Substitutions in a minibinder against a bacterial GIY-YIG domain-containing protein

The target was a bacterial GIY-YIG domain-containing protein with this sequence: MSYWVYIITNRPHGTLYVGVTGELERRIWQHKTGALEGFSKRYALKRLVHFEQFREVTSAIDREKRIKGWLRQKKIDLITRTNPLWRDLSEGWYGDKAGP

The starting binder was a helical miniprotein of 81 residues: GLEEMKKILLKYQLELNEIMKSGEATPETEKLFFDVAFAIDMIERKRDAEENGEEVSEEVEERIKEEAKEAMKAFEEYKAQ

Co-folded model of the target and the binder:
């Protein structure tokens, strides 16, 4: 089993959201579509800008709580160091028509 | 409403946290944990948007309510076993 902590945003240096899941592709699809698609541009968080994989569920939970507690600038620094162009790391995961 | 659902989901999250910490987690309880967390997160996103002056459409609110209800129902069914 794999567990994931991830950060999504609307645009580079934009609104940040930190989450945890056992199924990263399905969860990111949910953020890109479904219930969350109808938010305003500022809160339609569709870009996956950072993720970390864990083998232990408790490690993922602890990491997610830790990152959520960081000041905004520390989250920005993490993203910028690992993904300096703030690319959507899920680009190409879903193809044109099918979700996970 | 959503504030009442959030209170219930937070209570369920505390119970699920104990299961995760105990080492007794199963694929079923892990799924419940992540679905409850996701539902709470969507309610929080709506609240954050509104606190920053963004309107949240009726359609978005209903979708958030549906997700919350499904997560609550799933955990309640788990506990009834």
């Amino acid at each position: 089993m794999s567990y994931w902590v991830y950060i999504i945003t609307n645009r580079p240096h934009g609104t940040l959201y930190v989450g945890v899941t056992g199924e990263l592709e399905r969860r990111i699809w949910q953020h890109k579509t479904g219930a969350l698609e109808g938010f305003s541009k500022r809160y339609a968080l569709k870009r996956l800008v950072h993720f970390e994989q864990f083998r232990e569920v408790t490690s993922a939970i602890d990491r997610e709580k830790r990152i959520k507690g960081w000041l905004r600038q520390k989250k920005i620094d993490l993203i910028t160091r690992t993904n300096p162009l703030w690319r959507d790391l899920s680009e190409g995961w879903y193809g044109d028509k099918a979700g996970p | 409403g959503l504030e009442e659902m959030k209170k219930i989901l937070l209570k369920y999250q505390l119970e699920l946290n104990e299961i995760m910490k105990s080492g007794e987690a199963t694929p079923e309880t892990e799924k419940l944990f992540f679905d409850v967390a996701f539902a709470i997160d969507m309610i929080e996103r709506k609240r954050d948007a509104e606190e920053n002056g963004e309107e949240v459409s009726e359609e978005v609110e209903e979708r958030i309510k549906e997700e919350a209800k499904e997560a609550m129902k799933a955990f309640e069914e788990y506990k009834a076993q």

Let us begin with the site. The binder's second helix ran from a largely hydrophobic target patch around Tyr3, Val20 and Ile61, past Arg27, His31 and Tyr17, to a target loop carrying Phe39 and Tyr43. Its first and third helices added flanking contacts.

All structures and outcomes here were computed rather than measured, with binding predicted from a model's assessment of the interface. Each design placed substitutions in the best binder so far, which we will call the parent sequence.

1. The first design changed glutamate 30 to valine and valine 60 to tryptophan. Glu30 had hydrogen-bonded to target Tyr3, while Val60, on the third helix, lay against target Gly38 and Phe39. The pair ranked lower than the parent sequence. Val30 touched target Val57 instead of Tyr3, and Trp60 met target Gly34 and Phe39. Either the lost hydrogen bond or the added bulk could have been responsible.

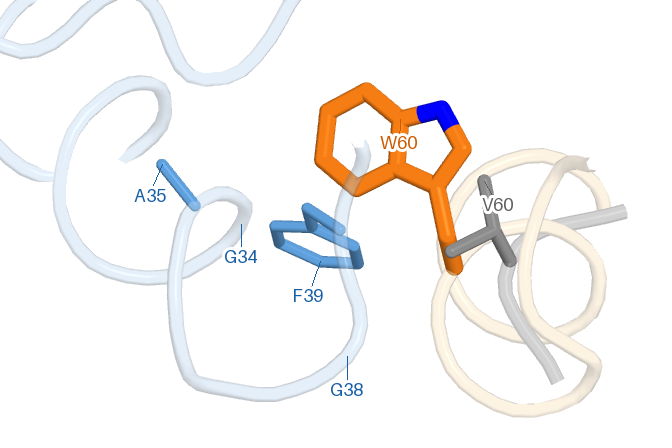
Valine 60 (gray) to tryptophan (orange), with target Gly34, Ala35, Gly38 and Phe39 in blue. These views use one predicted model apiece and draw its polar contacts as dashes; the text follows the consensus of the predictions, so the two can differ.

2. Next came aspartate 41 to glutamate, midway along the second helix. Asp41 had made a hydrogen bond to target Tyr17 and a salt bridge with target Lys68. Predicted affinity decreased. Glu41 still rested on the tyrosine but made neither polar interaction, suggesting that one extra methylene carried the same charge out of position.

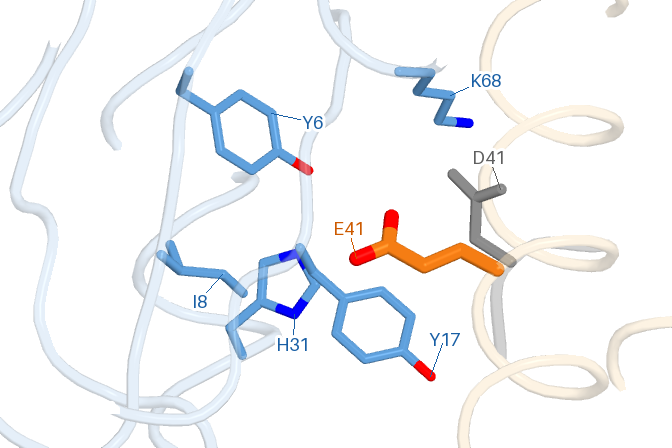
Aspartate 41 to glutamate, near target Tyr17, His31 and Lys68.

3. Phenylalanine 33 to tyrosine altered a second-helix ring that sat against target Ile61. The substitution was predicted to be advantageous and entered the parent sequence. Tyr33 kept that contact, and binder Asn17 gained a hydrogen bond to target Lys65. A ring with a polar tip may have suited this border between hydrophobic and charged surface.

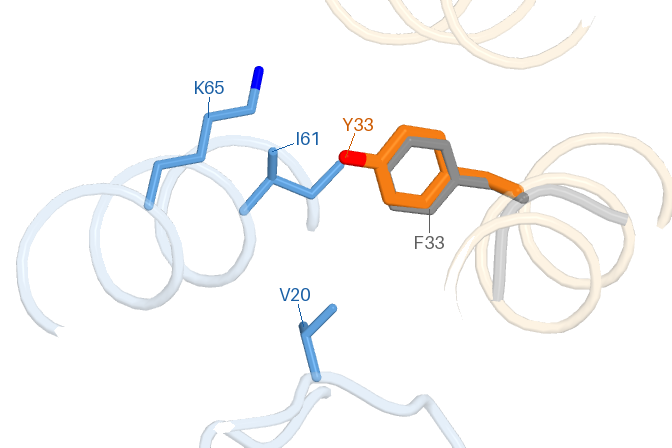
Phenylalanine 33 to tyrosine, beside target Val20, Ile61 and Lys65.

4. Phenylalanine 38 to tyrosine added a hydroxyl further along that helix, where the ring had contacted target Arg27, Gln30, His31 and Leu36. This design ranked lower. Tyr38 retained only target Arg27 and His31, perhaps because the ring had to move to accommodate its hydroxyl.

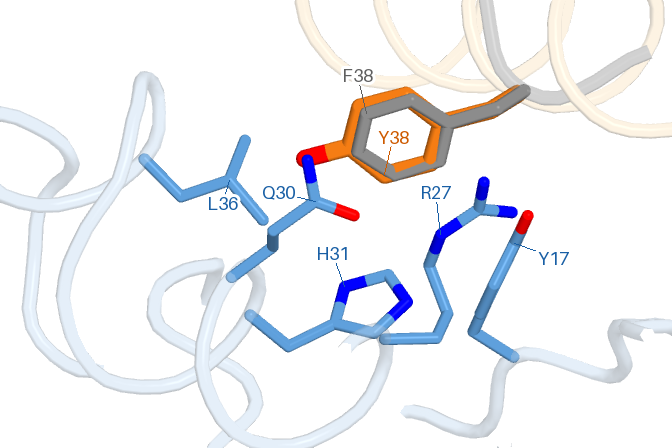
Phenylalanine 38 to tyrosine, among target Arg27, Gln30, His31 and Leu36.

5. This design combined tyrosine 33 to isoleucine with methionine 42 to glutamate. The old side chains had touched target Ile61 and Leu36, respectively. Together the substitutions were predicted to be severely damaging, and the binder could not be reliably placed on the target. Removing a ring and putting a charge beside a leucine were both plausible causes, but their effects could not be separated.

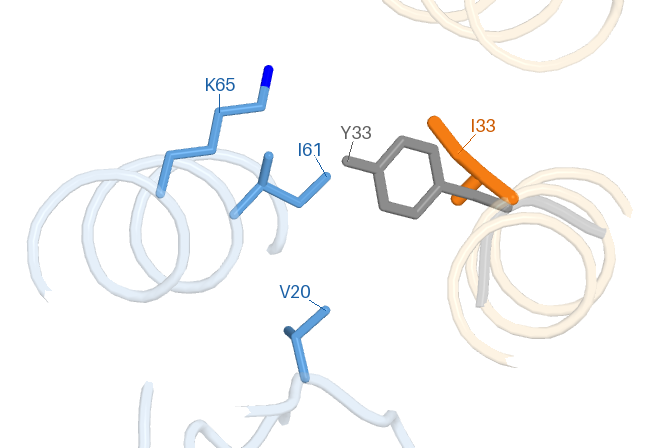
Tyrosine 33 to isoleucine, overlaid on the parent's pose with target Val20, Ile61 and Lys65.

6. Proline 27 to lysine changed a residue near the start of the second helix that had no consistent target contact. Predicted affinity increased, and the lysine was carried forward. Lys27 reached target Met1. Its long aliphatic stem may have supplied useful packing, although removing proline could also have affected the helix itself.

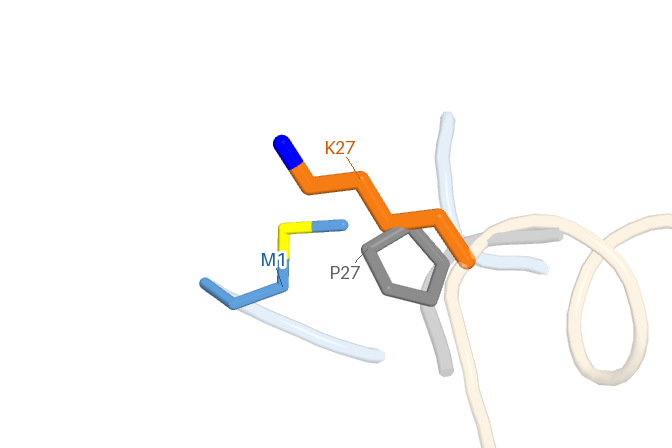
Proline 27 to lysine, with target Met1.

7. Phenylalanine 38 to tryptophan enlarged a ring that, in this parent sequence, lay against target Arg27, Gln30 and His31. The substitution was predicted to destabilize the complex. Yet Trp38 kept those neighbors and added target Leu36, while binder Lys46 reached target Phe39. The contacts alone did not explain the loss.

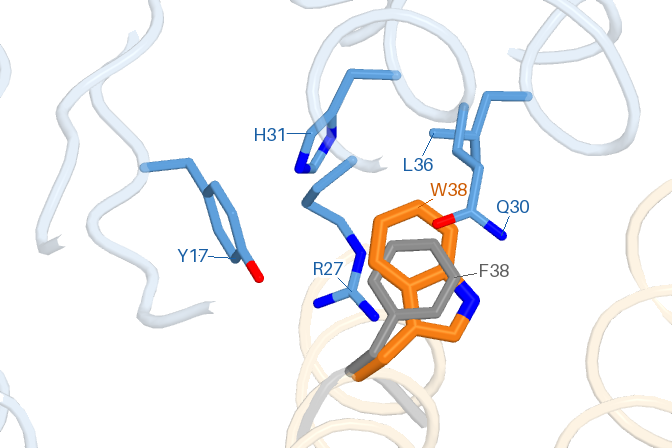
Phenylalanine 38 to tryptophan, beside target Arg27, Gln30, His31 and Leu36.

8. Consider arginine 45 to phenylalanine, also on the second helix. Arg45 had lain against target Phe39, Tyr43 and Leu45 while hydrogen-bonding to target His31 and the Tyr43 backbone. The design ranked lower. Phe45 found hydrophobic partners in target Leu36, Phe39 and Leu45, but both hydrogen bonds disappeared. This pocket apparently favored a side chain that could donate hydrogen bonds as well as pack.

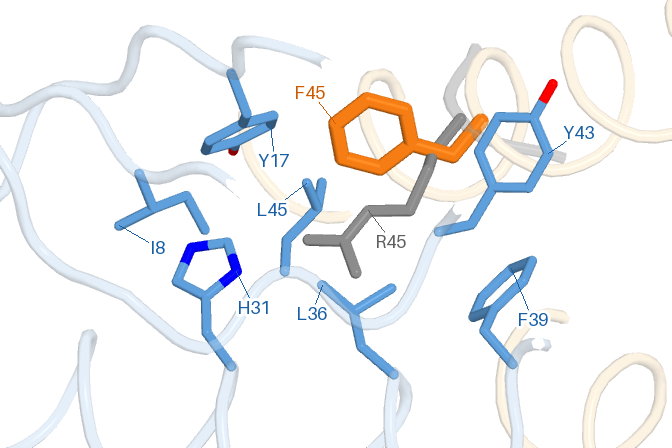
Arginine 45 to phenylalanine, among target His31, Leu36, Phe39, Tyr43 and Leu45.

9. Tyrosine 33 to arginine exchanged the ring resting on target Ile61 for a long, positively charged side chain. Predicted affinity fell sharply, and no dependable binding arrangement emerged. With phenylalanine and tyrosine both accommodated here, the likely inference was that the target isoleucine favored a broad, uncharged ring as its partner.

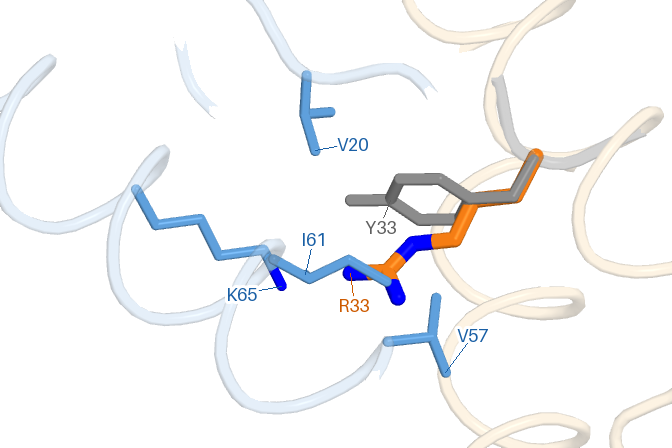
Tyrosine 33 to arginine, overlaid on the parent's pose with target Val20, Val57, Ile61 and Lys65.

10. Aspartate 41 to threonine came together with aspartate 48 to proline. Asp41 had paired with target Lys68, close to the like charge of target Glu64, and Asp48 had met target Tyr43 through packing and a backbone hydrogen bond. The design ranked far lower, and its position on the target was uncertain. Threonine could not supply a salt bridge, and proline probably disturbed the second helix, so either might have contributed.

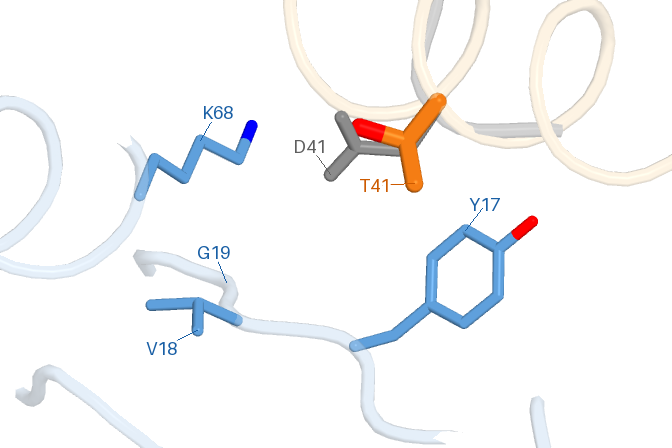
Aspartate 41 to threonine, overlaid on the parent's pose with target Tyr17, Val18, Gly19 and Lys68.

11. Lysine 21 to arginine was paired with asparagine 52 to aspartate. Lys21, on the first helix, had grazed target Thr58, while Asn52, ending the second, had touched target Arg42 and hydrogen-bonded to target Tyr43. The pair was predicted to stabilize the complex, and both joined the parent sequence. Arg21 settled against target Thr58 and formed a salt bridge with target Asp62. Asp52 kept the tyrosine hydrogen bond, though binder Asn17 lost its bond to target Lys65. Better charge matching at either position may have explained the gain.

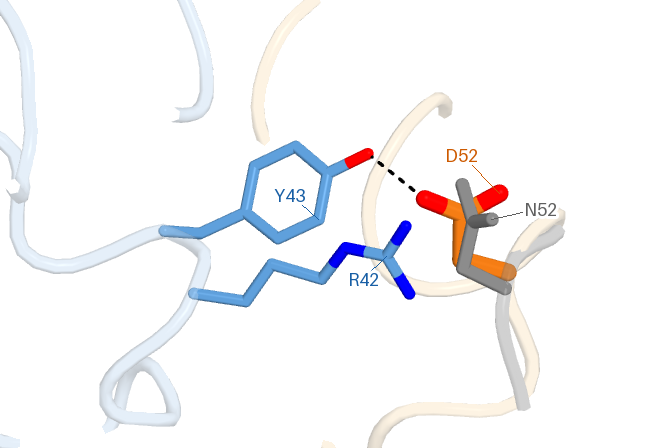
Asparagine 52 to aspartate, with target Arg42 and Tyr43.

12. Phenylalanine 38 to leucine replaced the ring contacting target Arg27, Gln30 and His31. It was predicted to be tolerated, ranking about level, and the parent sequence stayed as it was. Leu38 touched target Arg27 and Leu36. Binder Asp35 lost its salt bridge to that arginine, while binder Glu54 and Arg63 gained hydrogen bonds to the target backbone. An aromatic ring therefore seemed dispensable here.

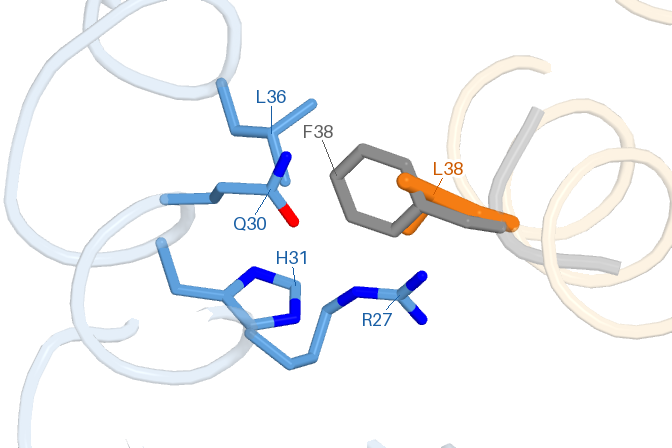
Phenylalanine 38 to leucine, near target Arg27, Gln30, His31 and Leu36.

13. On the third helix, isoleucine 64 to glutamine changed a residue that only brushed target Phe39. Predicted affinity decreased. Gln64 made similarly marginal contact, while binder Arg63 left target Ala35 and formed a salt bridge with target Glu37. The contacts offered no clear explanation, although a polar residue might have loosened the binder's own helical packing.

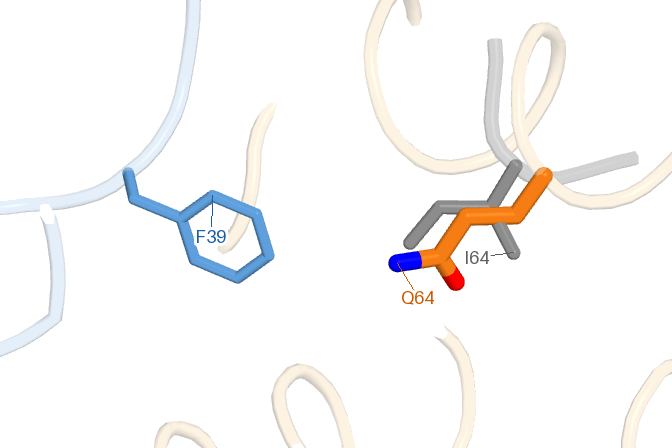
Isoleucine 64 to glutamine, with target Phe39.

14. Phenylalanine 38 to isoleucine returned us to the ring facing target Arg27, Gln30 and His31. This substitution was predicted to be damaging. Ile38 touched target Arg27 and Leu36, and binder Asp35 lost its salt bridge, just as with leucine. Those shared changes could not account for the difference, which perhaps arose because isoleucine, branching next to the backbone, fitted the helix less comfortably.

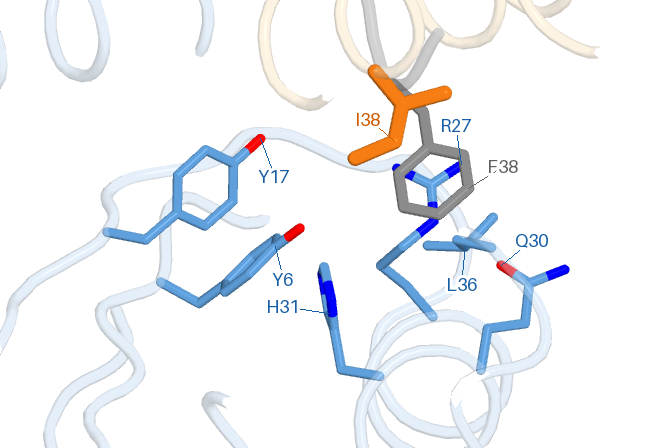
Phenylalanine 38 to isoleucine, among target Arg27, Gln30, His31 and Leu36.

15. Methionine 42 to leucine altered a second-helix residue that had only glancing contact with target Leu36. The design ranked higher and became the parent sequence. Leu42 packed against that target leucine, as did binder Arg63. A compact, less flexible hydrophobic side chain probably fitted this spot more readily than methionine.

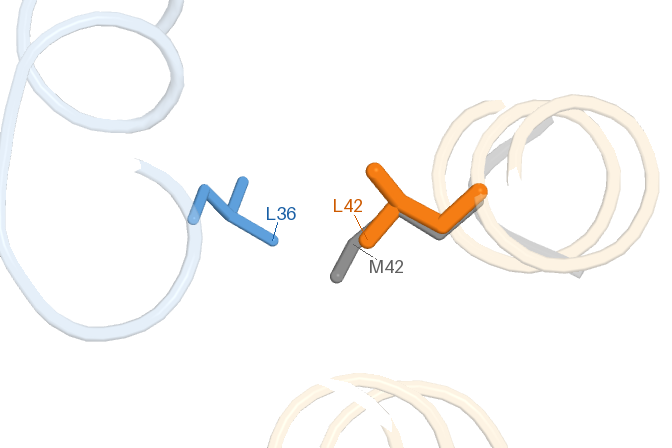
Methionine 42 to leucine, beside target Leu36.

16. Phenylalanine 34 to isoleucine was combined with arginine 45 to histidine. Phe34 had covered target Tyr3, Val20, Thr21, Gly22 and Val57, and Arg45 had engaged target Tyr17, His31, Phe39, Tyr43 and Leu45. The combination was predicted to destabilize the complex. Ile34 reached only target Thr21. His45 kept the loop contacts and added target Leu36, but lost target Tyr17 and His31. Shorter reach at either position could have been the cause.

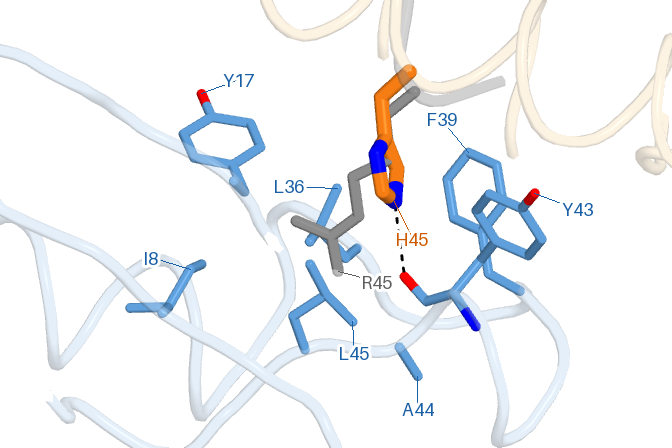
Arginine 45 to histidine, among target Tyr17, Leu36, Phe39, Tyr43 and Leu45.

17. Phenylalanine 34 to tyrosine added a hydroxyl to the ring seated among target Tyr3, Val20, Thr21, Gly22 and Val57. Predicted affinity decreased greatly. The binder shifted position, leaving Tyr34 against target Tyr17 and Phe39 and separating binder Lys27 from target Met1. The original pocket probably lacked the room, or a suitable partner, for the hydroxyl.

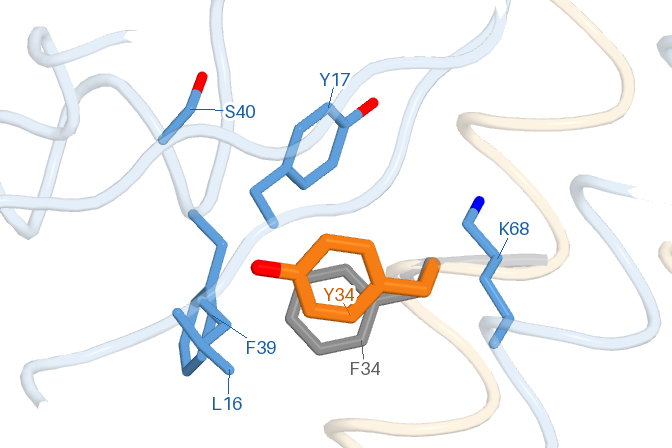
Phenylalanine 34 to tyrosine, with the parent binder overlaid on the variant's pose near target Tyr17, Phe39 and Lys68.

The best sequence overall came from design 15: GLEEMKKILLKYQLELNEIMRSGEATKETEKLYFDVAFAIDLIERKRDAEEDGEEVSEEVEERIKEEAKEAMKAFEEYKAQ

It carried lysine 21 to arginine, proline 27 to lysine, phenylalanine 33 to tyrosine, methionine 42 to leucine and asparagine 52 to aspartate. It ranked far above the starting binder, and its interface was predicted with confidence.

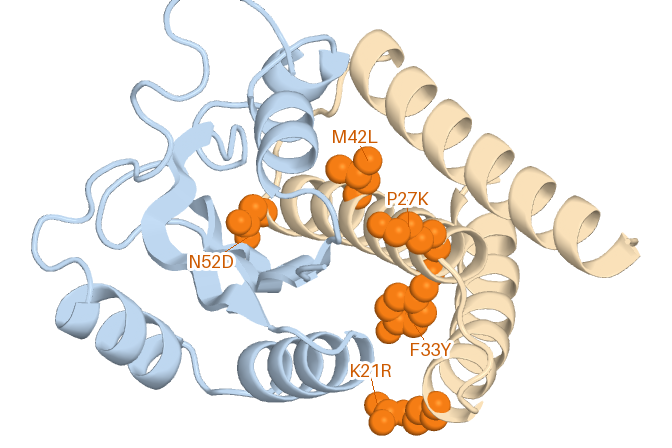
The whole final complex, with the target in pale blue, the binder in pale orange and the substituted side chains as orange spheres.

So what did this target want? The predictions favored a binder whose second helix carried the interface, with Phe34 in the pocket around target Tyr3 and Val20, an aromatic ring, preferably tyrosine, at position 33 against target Ile61, and Leu42 against target Leu36. Binder position 38, beside target Arg27, suited phenylalanine or leucine. Among polar residues, the predictions favored a short Asp41 opposite target Lys68 and a long Arg45 linking target His31 to the Tyr43 backbone. At the edges they favored Lys27 near target Met1 and, tested only as a pair, Arg21 and Asp52 opposite target Asp62 and Arg42.

The predictions argued most strongly against arginine at binder position 33 and tyrosine at 34. They also disfavored tyrosine, tryptophan or isoleucine at 38, glutamate at 41, phenylalanine at 45 and glutamine at 64. A charge at 42 and proline at 48 looked risky, although neither was tested alone. Overall, they favored a close match of shape and polarity at each position, with the same added hydroxyl predicted to help at 33 and to do severe harm one residue away.